# Fitting an antibody Fv to a HypC-family chaperone

How can an antibody grip a surface that mixes greasy side chains with exposed backbone? The former call for close nonpolar packing, while the latter needs well-placed hydrogen-bond partners. That was the problem posed by this HypC/HybG/HupF family hydrogenase formation chaperone from the Patescibacteria group.

Target sequence: MCLTIPHKIIRLNDQVAIVKTAKQGEKQVSVAALSDLKIGDWVLVNANIAVQKIDAAEAKEINKMLI

Starting Fv: VH: QVQLVQSGAEVKKPGSSVKVSCKASGGTFGYYDDGWVRQAPGQGLEWVGSVIPLLGLANYARKFQGRVTITADKSSNIAYMELTSLRFEDTAVYYCARWGYRDSDDDDDDELDYEEVWGQGTTVTVSS VL: QSALTQPPSASGSPGQSVTISCTGTYNNIGRFSTVSWYQQHAGKVPKLMIFETSRRPSGVPDRFSGSKSGNTASLTVSGLQAEDEADYYCSSLDASLLAWVFGGGTKLTVL

Predicted starting complex, target first:
């Protein structure tokens, strides 16, 4: 299995986002399963698939546990 | 080391529900997922769904959507899977699993080891 | 039925190597490096042997190795031992199903 980790959207189109974490540089993920996303939003990513939008406060709390 | 212990075997009638528990002990994960996988008799493995216990956020395989609820009680360290409207084809062993990263045992700072642990399985039999 | 195709059986003699294949599509194995391999002895719980296509969890011997090429992942067991006799399942994330998918399993026999 693979852990679901919050990523911040830094570039976006309808199918794909470029995202980043606190620990890693940029990577490309599929956002085809989500709608109403914008740059600066946080998404939960499993491997290279964004599965759910998450609040920035929740993402920050999780990121503290991953550092 | 984390260990996952599941509730005991269940025999159910079609149309009823079952709730399987999965208690973690013997270690710590900071941030983790709890998942559920089943295995019908003589068959392979099938993903049912998972939950992020910290957030209470669940995701389900499409075939179970609407019949399954996966939850976690972080304070008791117990995850649950409830399957409703049981059918004969739901007869299977149901496994819980937990995966995440934790600190390395070799004292390296900032190094995280991936760990995945499975429960012993819970046999659910659906019969008239 | 299984989204990932494995041979139903494989065999080898003690000390030899055996390779088990797992064939999917672009939407799973081809697209992601999320292949896991599980060992299951009869009547026992599955045990993770390989994750992220080629990585071993702590405590898994280095005679177990994983790789992929295109839409096909492979588990290689070298220095085959009697206790390696088990069922082996591959898994991968699938982008079309938004789900984890498993192979049908391979029964490995040590002769």
């Amino acid at each position: 299995m693979c852990l679901t980790i919050p990523h911040k959207i830094i570039r976006l189109n309808d199918q794909v986002a470029i995202v980043k974490t606190a620990k890693q540089g940029e990577k490309q993920v599929s956002v085809a399963a989500l709608s109403d996303l914008k740059i600066g939003d946080w998404v939960l990513v499993n491997a290279n698939i964004a599965v759910q939008k998450i609040d920035a406060a929740e993402a920050k709390e999780i990121n503290k546990m991953l550092i | 080391q984390v260990q996952l212990v599941q509730s005991g075997a269940e025999v159910k009638k079609p149309g009823s529900s079952v709730k399987v528990s999965c208690k973690a002990s013997g270690g710590t994960f900071g941030y983790y997922d709890d998942g559920w996988v089943r295995q019908a008799p003589g068959q392979g493995l099938e993903w049912v769904g998972s939950v992020i216990p910290l957030l209470g956020l669940a995701n389900y395989a499409r075939k179970f959507q609407g019949r399954v609820t996966i939850t976690a009680d972080k304070s008791s360290n117990i995850a649950y899977m409830e399957l409703t409207s049981l059918r004969f084809e739901d007869t299977a062993v149901y496994y819980c699993a937990r995966w995440g990263y934790r600190d390395s045992d070799d004292d390296d700072d900032d190094e995280l080891d991936y760990e995945e642990v499975w429960g012993q399985g819970t046999t659910v039999t659906v019969s008239s | 039925q299984s989204a990932l195709t494995q041979p139903p059986s494989a065999s080898g003699s003690p000390g030899q190597s055996v390779t088990i294949s797992c064939t999917g599509t672009y939407n799973n194995i081809g697209r992601f490096s999320t292949v896991s391999w599980y060992q299951q002895h009869a009547g026992k719980v599955p045990k993770l042997m390989i994750f992220e296509t080629s990585r071993r969890p702590s405590g898994v011997p280095d005679r177990f190795s994983g790789s992929k090429s295109g839409n096909t992942a492979s588990l290689t067991v070298s220095g085959l031992q009697a206790e390696d006799e088990a069922d082996y399942y591959c898994s991968s994330l699938d982008a079309s199903l938004l789900a984890w998918v498993f192979g049908g399993g391979t029964k490995l026999t040590v002769l």

All structures and effects here were predicted by computation, and none was tested experimentally. Numbering runs sequentially along each chain, not by an antibody scheme. Each variant was built on and compared with the reference, meaning the best design up to that point.

## Light-chain p.Phe32Tyr

Light-chain Phe32, in CDR-L1, packed against the target's loop residue Asn48 and strand residue Ile49. As a result of p.Phe32Tyr, predicted affinity held about steady, and the reference stayed. Tyrosine kept the same partners, so its extra hydroxyl apparently added little.

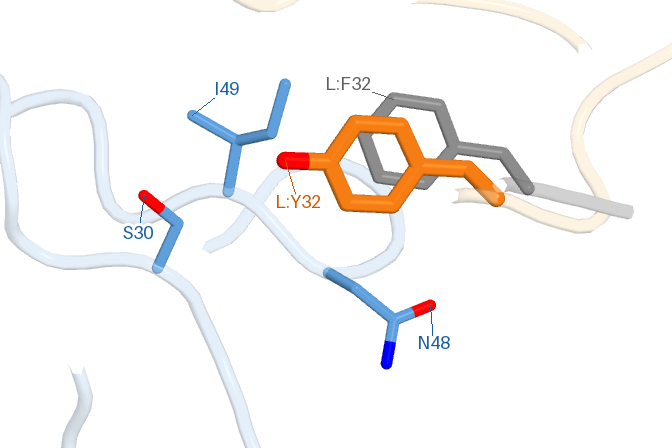
Light-chain p.Phe32Tyr with target Ser30, Asn48 and Ile49 (old side chain gray, new orange, target residues blue). The close-ups each come from a single predicted structure, whose polar contacts are dashed; some don't hold up in repeat predictions, and the text doesn't count them.

## Heavy-chain p.Gly100Ala/p.Tyr114Phe

In CDR-H3, heavy-chain Gly100 grazed target Leu3, and Tyr114 hydrogen-bonded to the backbone of target Met1. These replacements within the binding region disfavored predicted binding and were dropped. No reliable pose emerged. Losing the tyrosine hydroxyl or restricting the glycine's flexibility could each have been responsible.

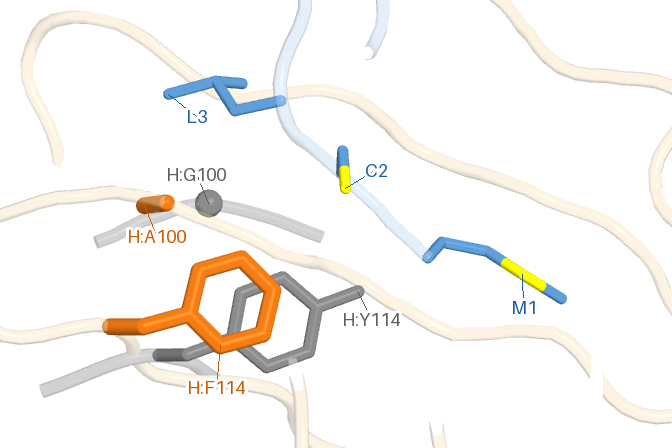
Heavy-chain p.Gly100Ala/p.Tyr114Phe with target Met1, Cys2 and Leu3.

## Heavy-chain p.Tyr101Lys

Heavy-chain Tyr101, also in CDR-H3, lay against target Leu3. With the reference as the baseline, p.Tyr101Lys kept predicted affinity roughly level and was not adopted. Lysine hydrogen-bonded to the backbone of target Leu66, while heavy-chain Asp33 lost its packing on Leu3 and its bond to the Thr4 backbone. Gains and losses may have cancelled.

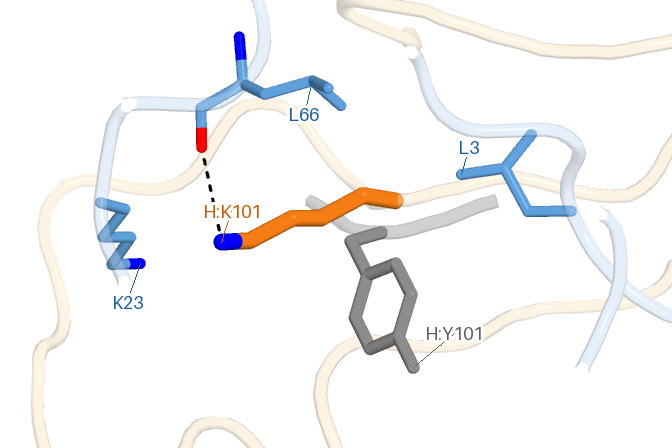
Heavy-chain p.Tyr101Lys with target Leu3, Lys23 and Leu66.

## Heavy-chain p.Trp99Gln/p.Tyr114Val

Heavy-chain Trp99, in CDR-H3, covered target Met1, Cys2 and Leu3 and hydrogen-bonded to the Cys2 backbone, while Tyr114 bonded to Met1. With both replaced, predicted affinity fell, and the variant was discarded. Its pose was uncertain. Removing two aromatic rings probably left the target's N-terminus poorly supported, though their contributions could not be separated.

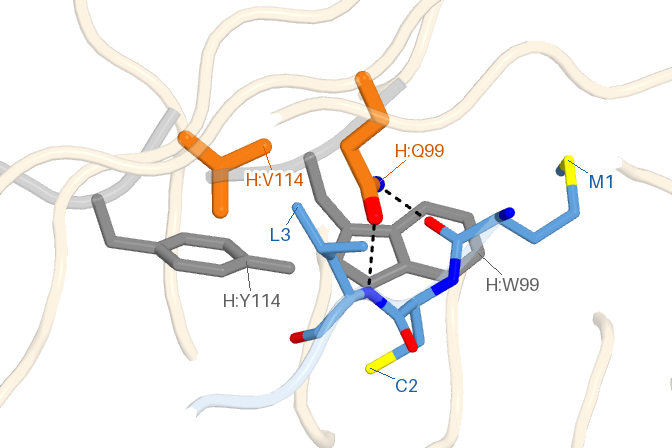
Heavy-chain p.Trp99Gln/p.Tyr114Val with target Met1, Cys2 and Leu3.

## Heavy-chain p.Tyr114Ile

Here heavy-chain Tyr114, a partner of the target's Met1 backbone, was replaced alone. Provided p.Tyr114Ile was present, the modelled hold on the target loosened, so tyrosine stayed. The complex could not be placed reliably. Isoleucine, like phenylalanine and valine, cannot form side-chain hydrogen bonds, suggesting that this position needed tyrosine's precisely placed hydroxyl.

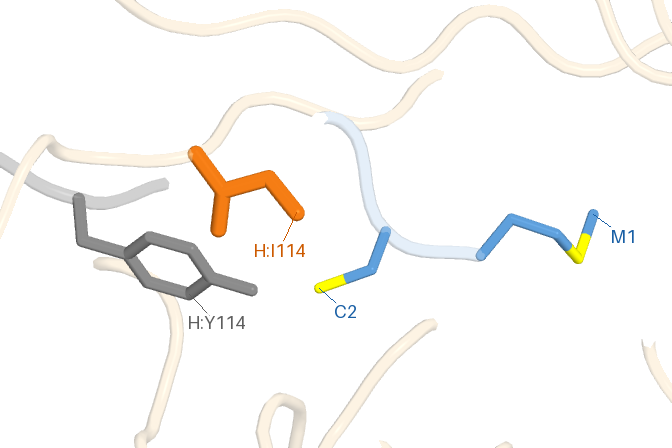
Heavy-chain p.Tyr114Ile with target Met1 and Cys2.

## Heavy-chain p.Tyr31Asn

Heavy-chain Tyr31, in CDR-H1, packed on target Leu3 and Thr4 and on helix residues Ile62, Met65 and Leu66. It also hydrogen-bonded to the Thr4 backbone. Under p.Tyr31Asn, predicted binding was worse, and the reference stood. No dependable pose was found. Asparagine can hydrogen-bond, but was probably too short and polar to bridge the N-terminal segment and the helix.

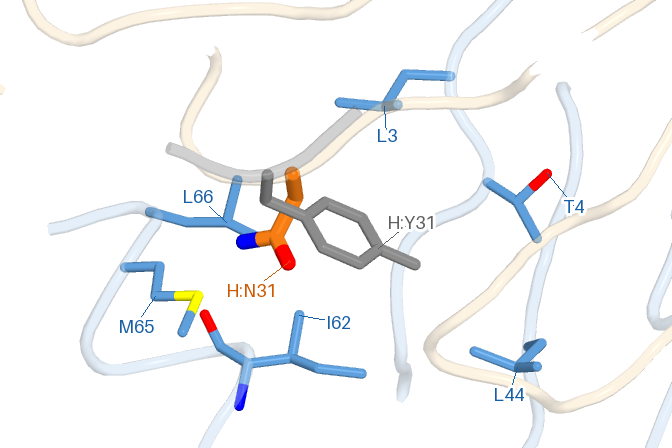
Heavy-chain p.Tyr31Asn overlaid on the reference pose, with target Leu3, Thr4, Leu44, Ile62, Met65 and Leu66.

## Heavy-chain p.Tyr31Thr/p.Leu55Phe

This variant changed the same bridging tyrosine along with heavy-chain Leu55, which rested in CDR-H2 against target Leu44, Glu58 and Ile62. As a result of the pair, computed affinity decreased, and neither was kept. The binding geometry was unresolved. Threonine plausibly lacked tyrosine's reach, but the bulkier phenylalanine may also have contributed.

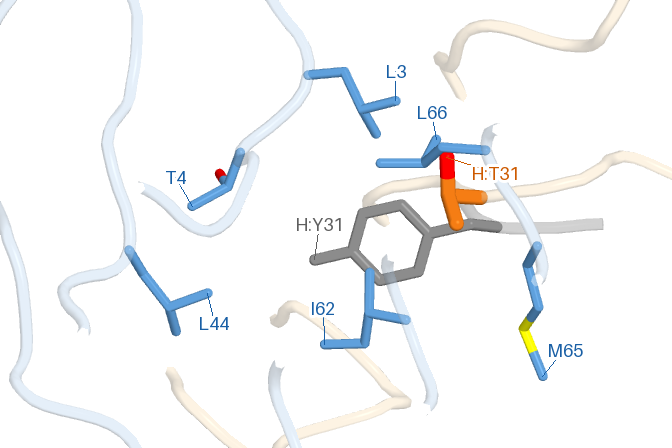
Heavy-chain p.Tyr31Thr overlaid on the reference pose, with target Leu3, Thr4, Leu44, Ile62, Met65 and Leu66.

## Light-chain p.Phe32Tyr/p.Leu93Pro

Light-chain Phe32 touched target Asn48 and Ile49, while Leu93, in CDR-L3, touched Asn46. Together these replacements had an essentially neutral influence on predicted binding, leaving the reference unchanged. Tyr32 added target Ala47 to its partners, and Pro93 met Ala47 instead of Asn46. This loop seemed to tolerate rearranged packing without rewarding it.

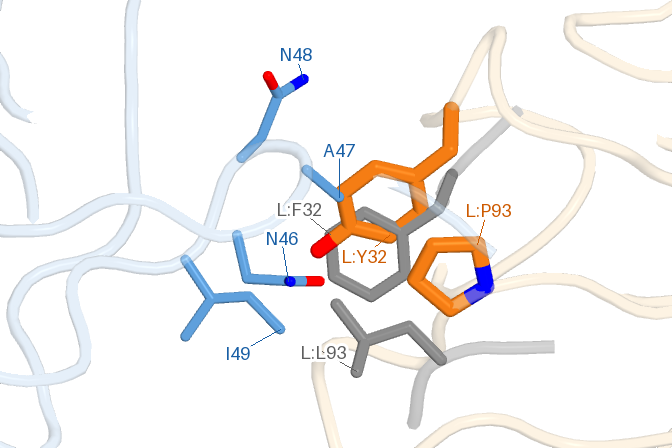
Light-chain p.Phe32Tyr/p.Leu93Pro with target Asn46, Ala47, Asn48 and Ile49.

## Heavy-chain p.Asp33Gln/p.Leu57Met

Heavy-chain Asp33, in CDR-H1, packed on target Leu3 and hydrogen-bonded to both the backbone and side chain of Thr4. Leu57, in CDR-H2, touched target Gln52. Against the reference, the pair raised predicted affinity, and this variant became the new reference.

Both new residues kept their predecessors' contacts. Elsewhere in the heavy chain, Tyr31 gained target Ile5 and Trp47 gained Met1, while Ile52 lost Thr4 and Leu55 lost Leu44. A neutral amide may have been easier to bury beside Leu3 than a carboxylate, or flexible methionine may have fitted better. Neither was tried alone.

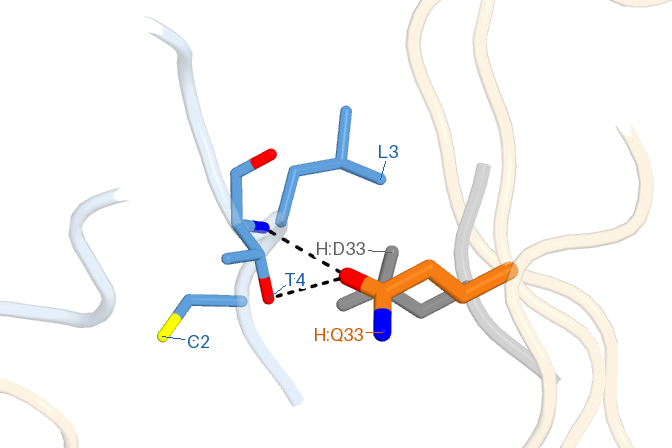
Heavy-chain p.Asp33Gln with target Cys2, Leu3 and Thr4.

## Heavy-chain p.Tyr31Trp / light-chain p.Ser36Tyr

Heavy-chain Tyr31 now packed on target Leu3, Ile5, Ile62 and Leu66, still bonding to the Thr4 backbone. Light-chain Ser36, in CDR-L1, hydrogen-bonded to the Met1 backbone. With both enlarged, predicted affinity fell sharply, and the variant was rejected. No trustworthy pose remained. Either larger ring could have crowded the target's N-terminal segment and disrupted a hydrogen bond.

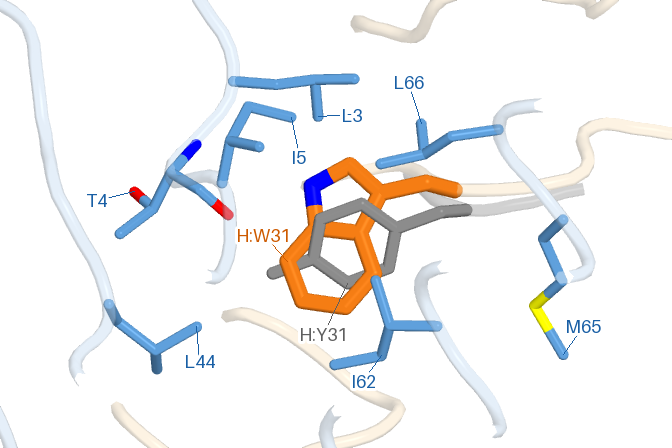
Heavy-chain p.Tyr31Trp overlaid on the reference pose, with target Leu3, Thr4, Ile5, Leu44, Ile62, Met65 and Leu66.

## Heavy-chain p.Tyr114Arg / light-chain p.Phe32Tyr

Heavy-chain Tyr114 still bonded to the target's Met1 backbone, and light-chain Phe32 now lay against Ala47 and Ile49. When both replacements were present, the predicted hold loosened, so the reference remained. The pose was unreliable. Because p.Phe32Tyr had been neutral earlier, arginine was the likelier cause. Although polar, it differs from tyrosine in shape and brings a positive charge near the target's N-terminus.

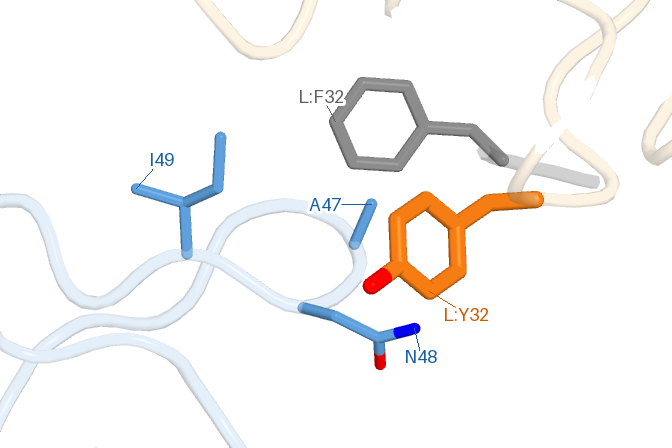
Light-chain p.Phe32Tyr overlaid on the reference pose, with target Ala47, Asn48 and Ile49.

## Light-chain p.Leu93Phe

Light-chain Leu93 packed only against target Asn46. Under p.Leu93Phe, predicted binding was better, and the replacement was carried forward. Phenylalanine kept Asn46 and also reached Ala47 and Ile49. Its broad ring probably covered nonpolar surface that leucine, and the earlier proline, had covered less fully.

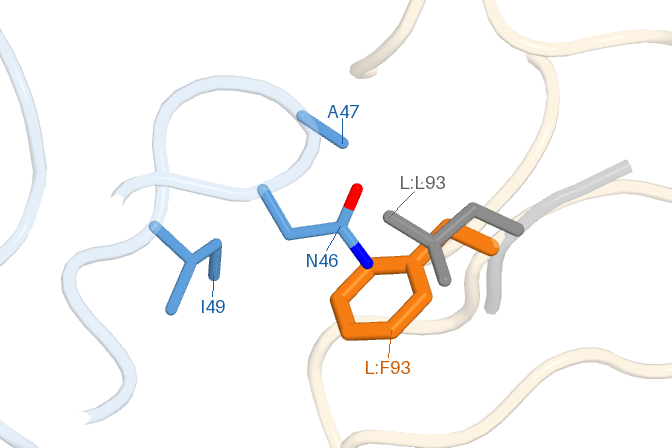
Light-chain p.Leu93Phe with target Asn46, Ala47 and Ile49.

## Heavy-chain p.Leu55Phe / light-chain p.Leu98Met

Heavy-chain Leu55 sat against target Glu58 and Ile62, while light-chain Leu98, in CDR-L3, only brushed Ala33 and Ile49. As a result of these replacements, modelled affinity decreased, and both leucines were retained. Phe55 kept the same partners, and Met98 packed on target Ile49 and Val51. The contacts did not explain the decline.

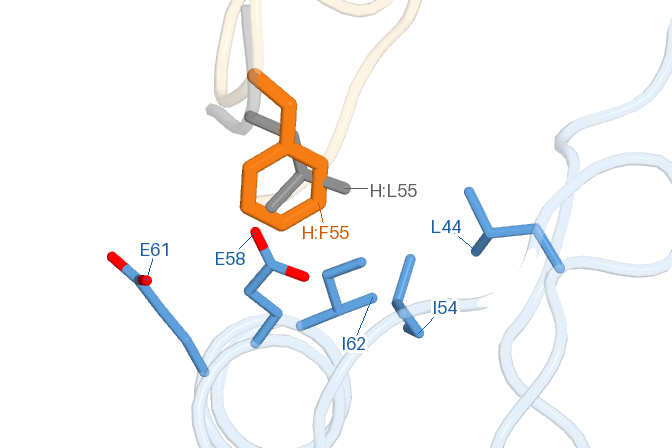
Heavy-chain p.Leu55Phe with target Leu44, Ile54, Glu58, Glu61 and Ile62.

## Light-chain p.Phe32Val

Light-chain Phe32 packed on target Ala47 and Ile49, both now shared with Phe93. Placing valine in this part of the binding region favored predicted binding, giving a new reference. Val32 made no persistent target contact, but Phe93 extended to target Val51. The smaller side chain may have given Phe93 room to settle, which tyrosine would not have done.

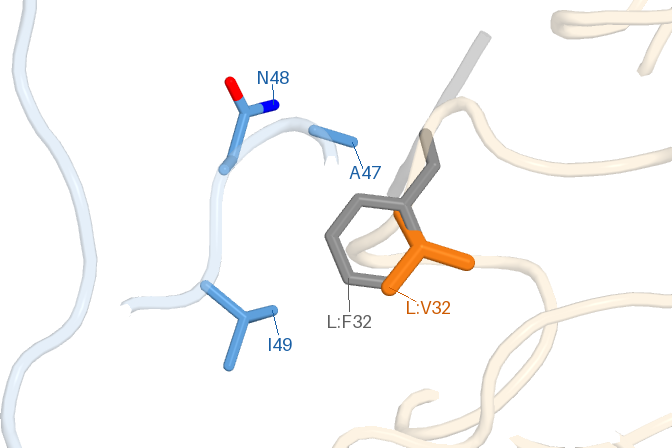
Light-chain p.Phe32Val with target Ala47, Asn48 and Ile49.

## Heavy-chain p.Leu112Lys / light-chain p.Trp100Asp

Heavy-chain Leu112, in CDR-H3, packed on target Leu66, and light-chain Trp100, in CDR-L3, on Met1 and Cys2. Relative to the reference, the pair raised predicted affinity, and both were adopted.

Lys112 had no stable target contact, and Asp100 merely grazed Met1. Heavy-chain Tyr31 gained packing on target Met65 but lost a hydrogen bond to Thr4, and heavy-chain Trp99 lost its packing on Cys2. The backbone of light-chain Arg31 gained a hydrogen bond to target Asn48. These shifts did not clearly explain the gain. Aspartate might have complemented the target's N-terminal amino group, but neither replacement was isolated.

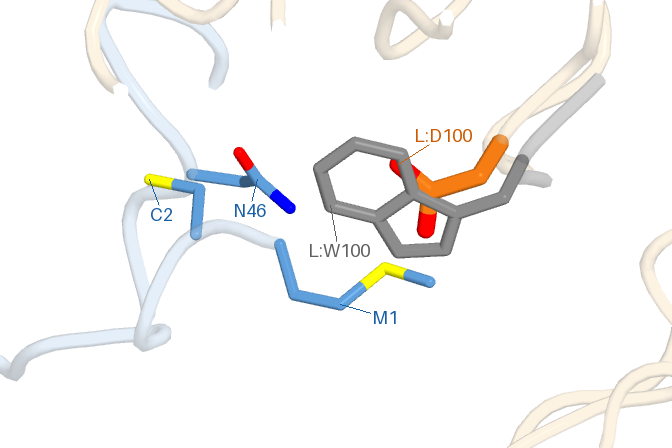
Light-chain p.Trp100Asp with target Met1, Cys2 and Asn46.

## Light-chain p.Ala95Phe

Light-chain Ala95, in CDR-L3, touched target Ile49. With p.Ala95Phe, predicted affinity fell, so alanine stayed. The ring kept Ile49 and added target Ala32 and Ala33, so lost contacts were not the explanation. Its bulk may have strained the fit.

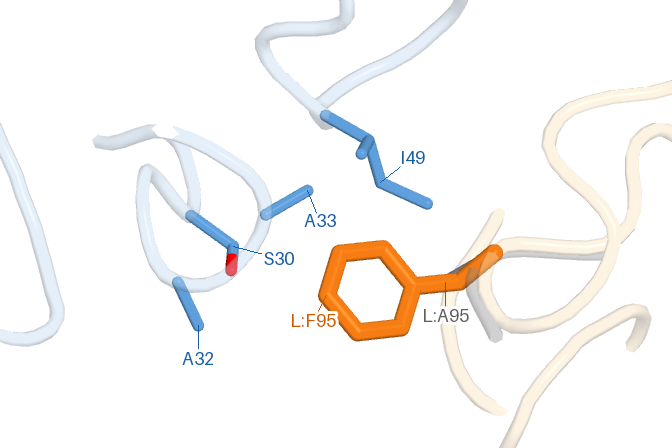
Light-chain p.Ala95Phe with target Ser30, Ala32, Ala33 and Ile49.

## The resulting design

The best design combined heavy-chain p.Asp33Gln/p.Leu57Met/p.Leu112Lys with light-chain p.Phe32Val/p.Leu93Phe/p.Trp100Asp. It was predicted to bind far better than the starting Fv, and its interface was modelled with confidence.

Final Fv: VH: QVQLVQSGAEVKKPGSSVKVSCKASGGTFGYYQDGWVRQAPGQGLEWVGSVIPLLGMANYARKFQGRVTITADKSSNIAYMELTSLRFEDTAVYYCARWGYRDSDDDDDDEKDYEEVWGQGTTVTVSS VL: QSALTQPPSASGSPGQSVTISCTGTYNNIGRVSTVSWYQQHAGKVPKLMIFETSRRPSGVPDRFSGSKSGNTASLTVSGLQAEDEADYYCSSFDASLLADVFGGGTKLTVL

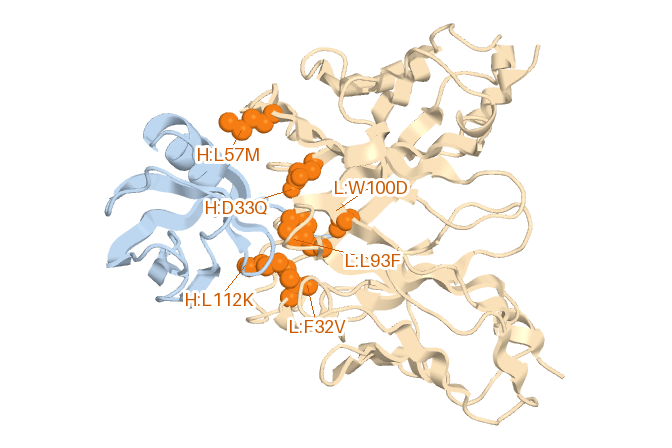
The final complex, with the target pale blue, the binder pale orange and side chains differing from the start as orange spheres.

## What this target wants from a binder

The predictions favored enclosing the target's N-terminal segment while satisfying its backbone. Heavy-chain Tyr114 and Glu116 and light-chain Ser36 and Tyr38 hydrogen-bonded to the Met1 backbone, while heavy-chain Trp47 and Trp99 and light-chain Phe102 packed around that residue. Trp99 also bonded to the Cys2 backbone, and heavy-chain Gln33 to Thr4.

At the target's helix, the models preferred tyrosine at heavy-chain 31, bridging Leu3 and Thr4 to Ile62, Met65 and Leu66. Heavy-chain Leu54 and Leu55 added aliphatic packing, with Met57 nearby on target Gln52 and Ile54. Around target Asn46 to Val51, the favored arrangement was an aromatic ring at light-chain 93 with small residues at 32 and 95.

The predictions argued against replacing heavy-chain Tyr31 or Tyr114, since every variant that did so fared worse. They also argued against adding bulk merely for contact: a ring helped at light-chain 93, yet the design improved when one was removed at 32 and declined when one was added at 95.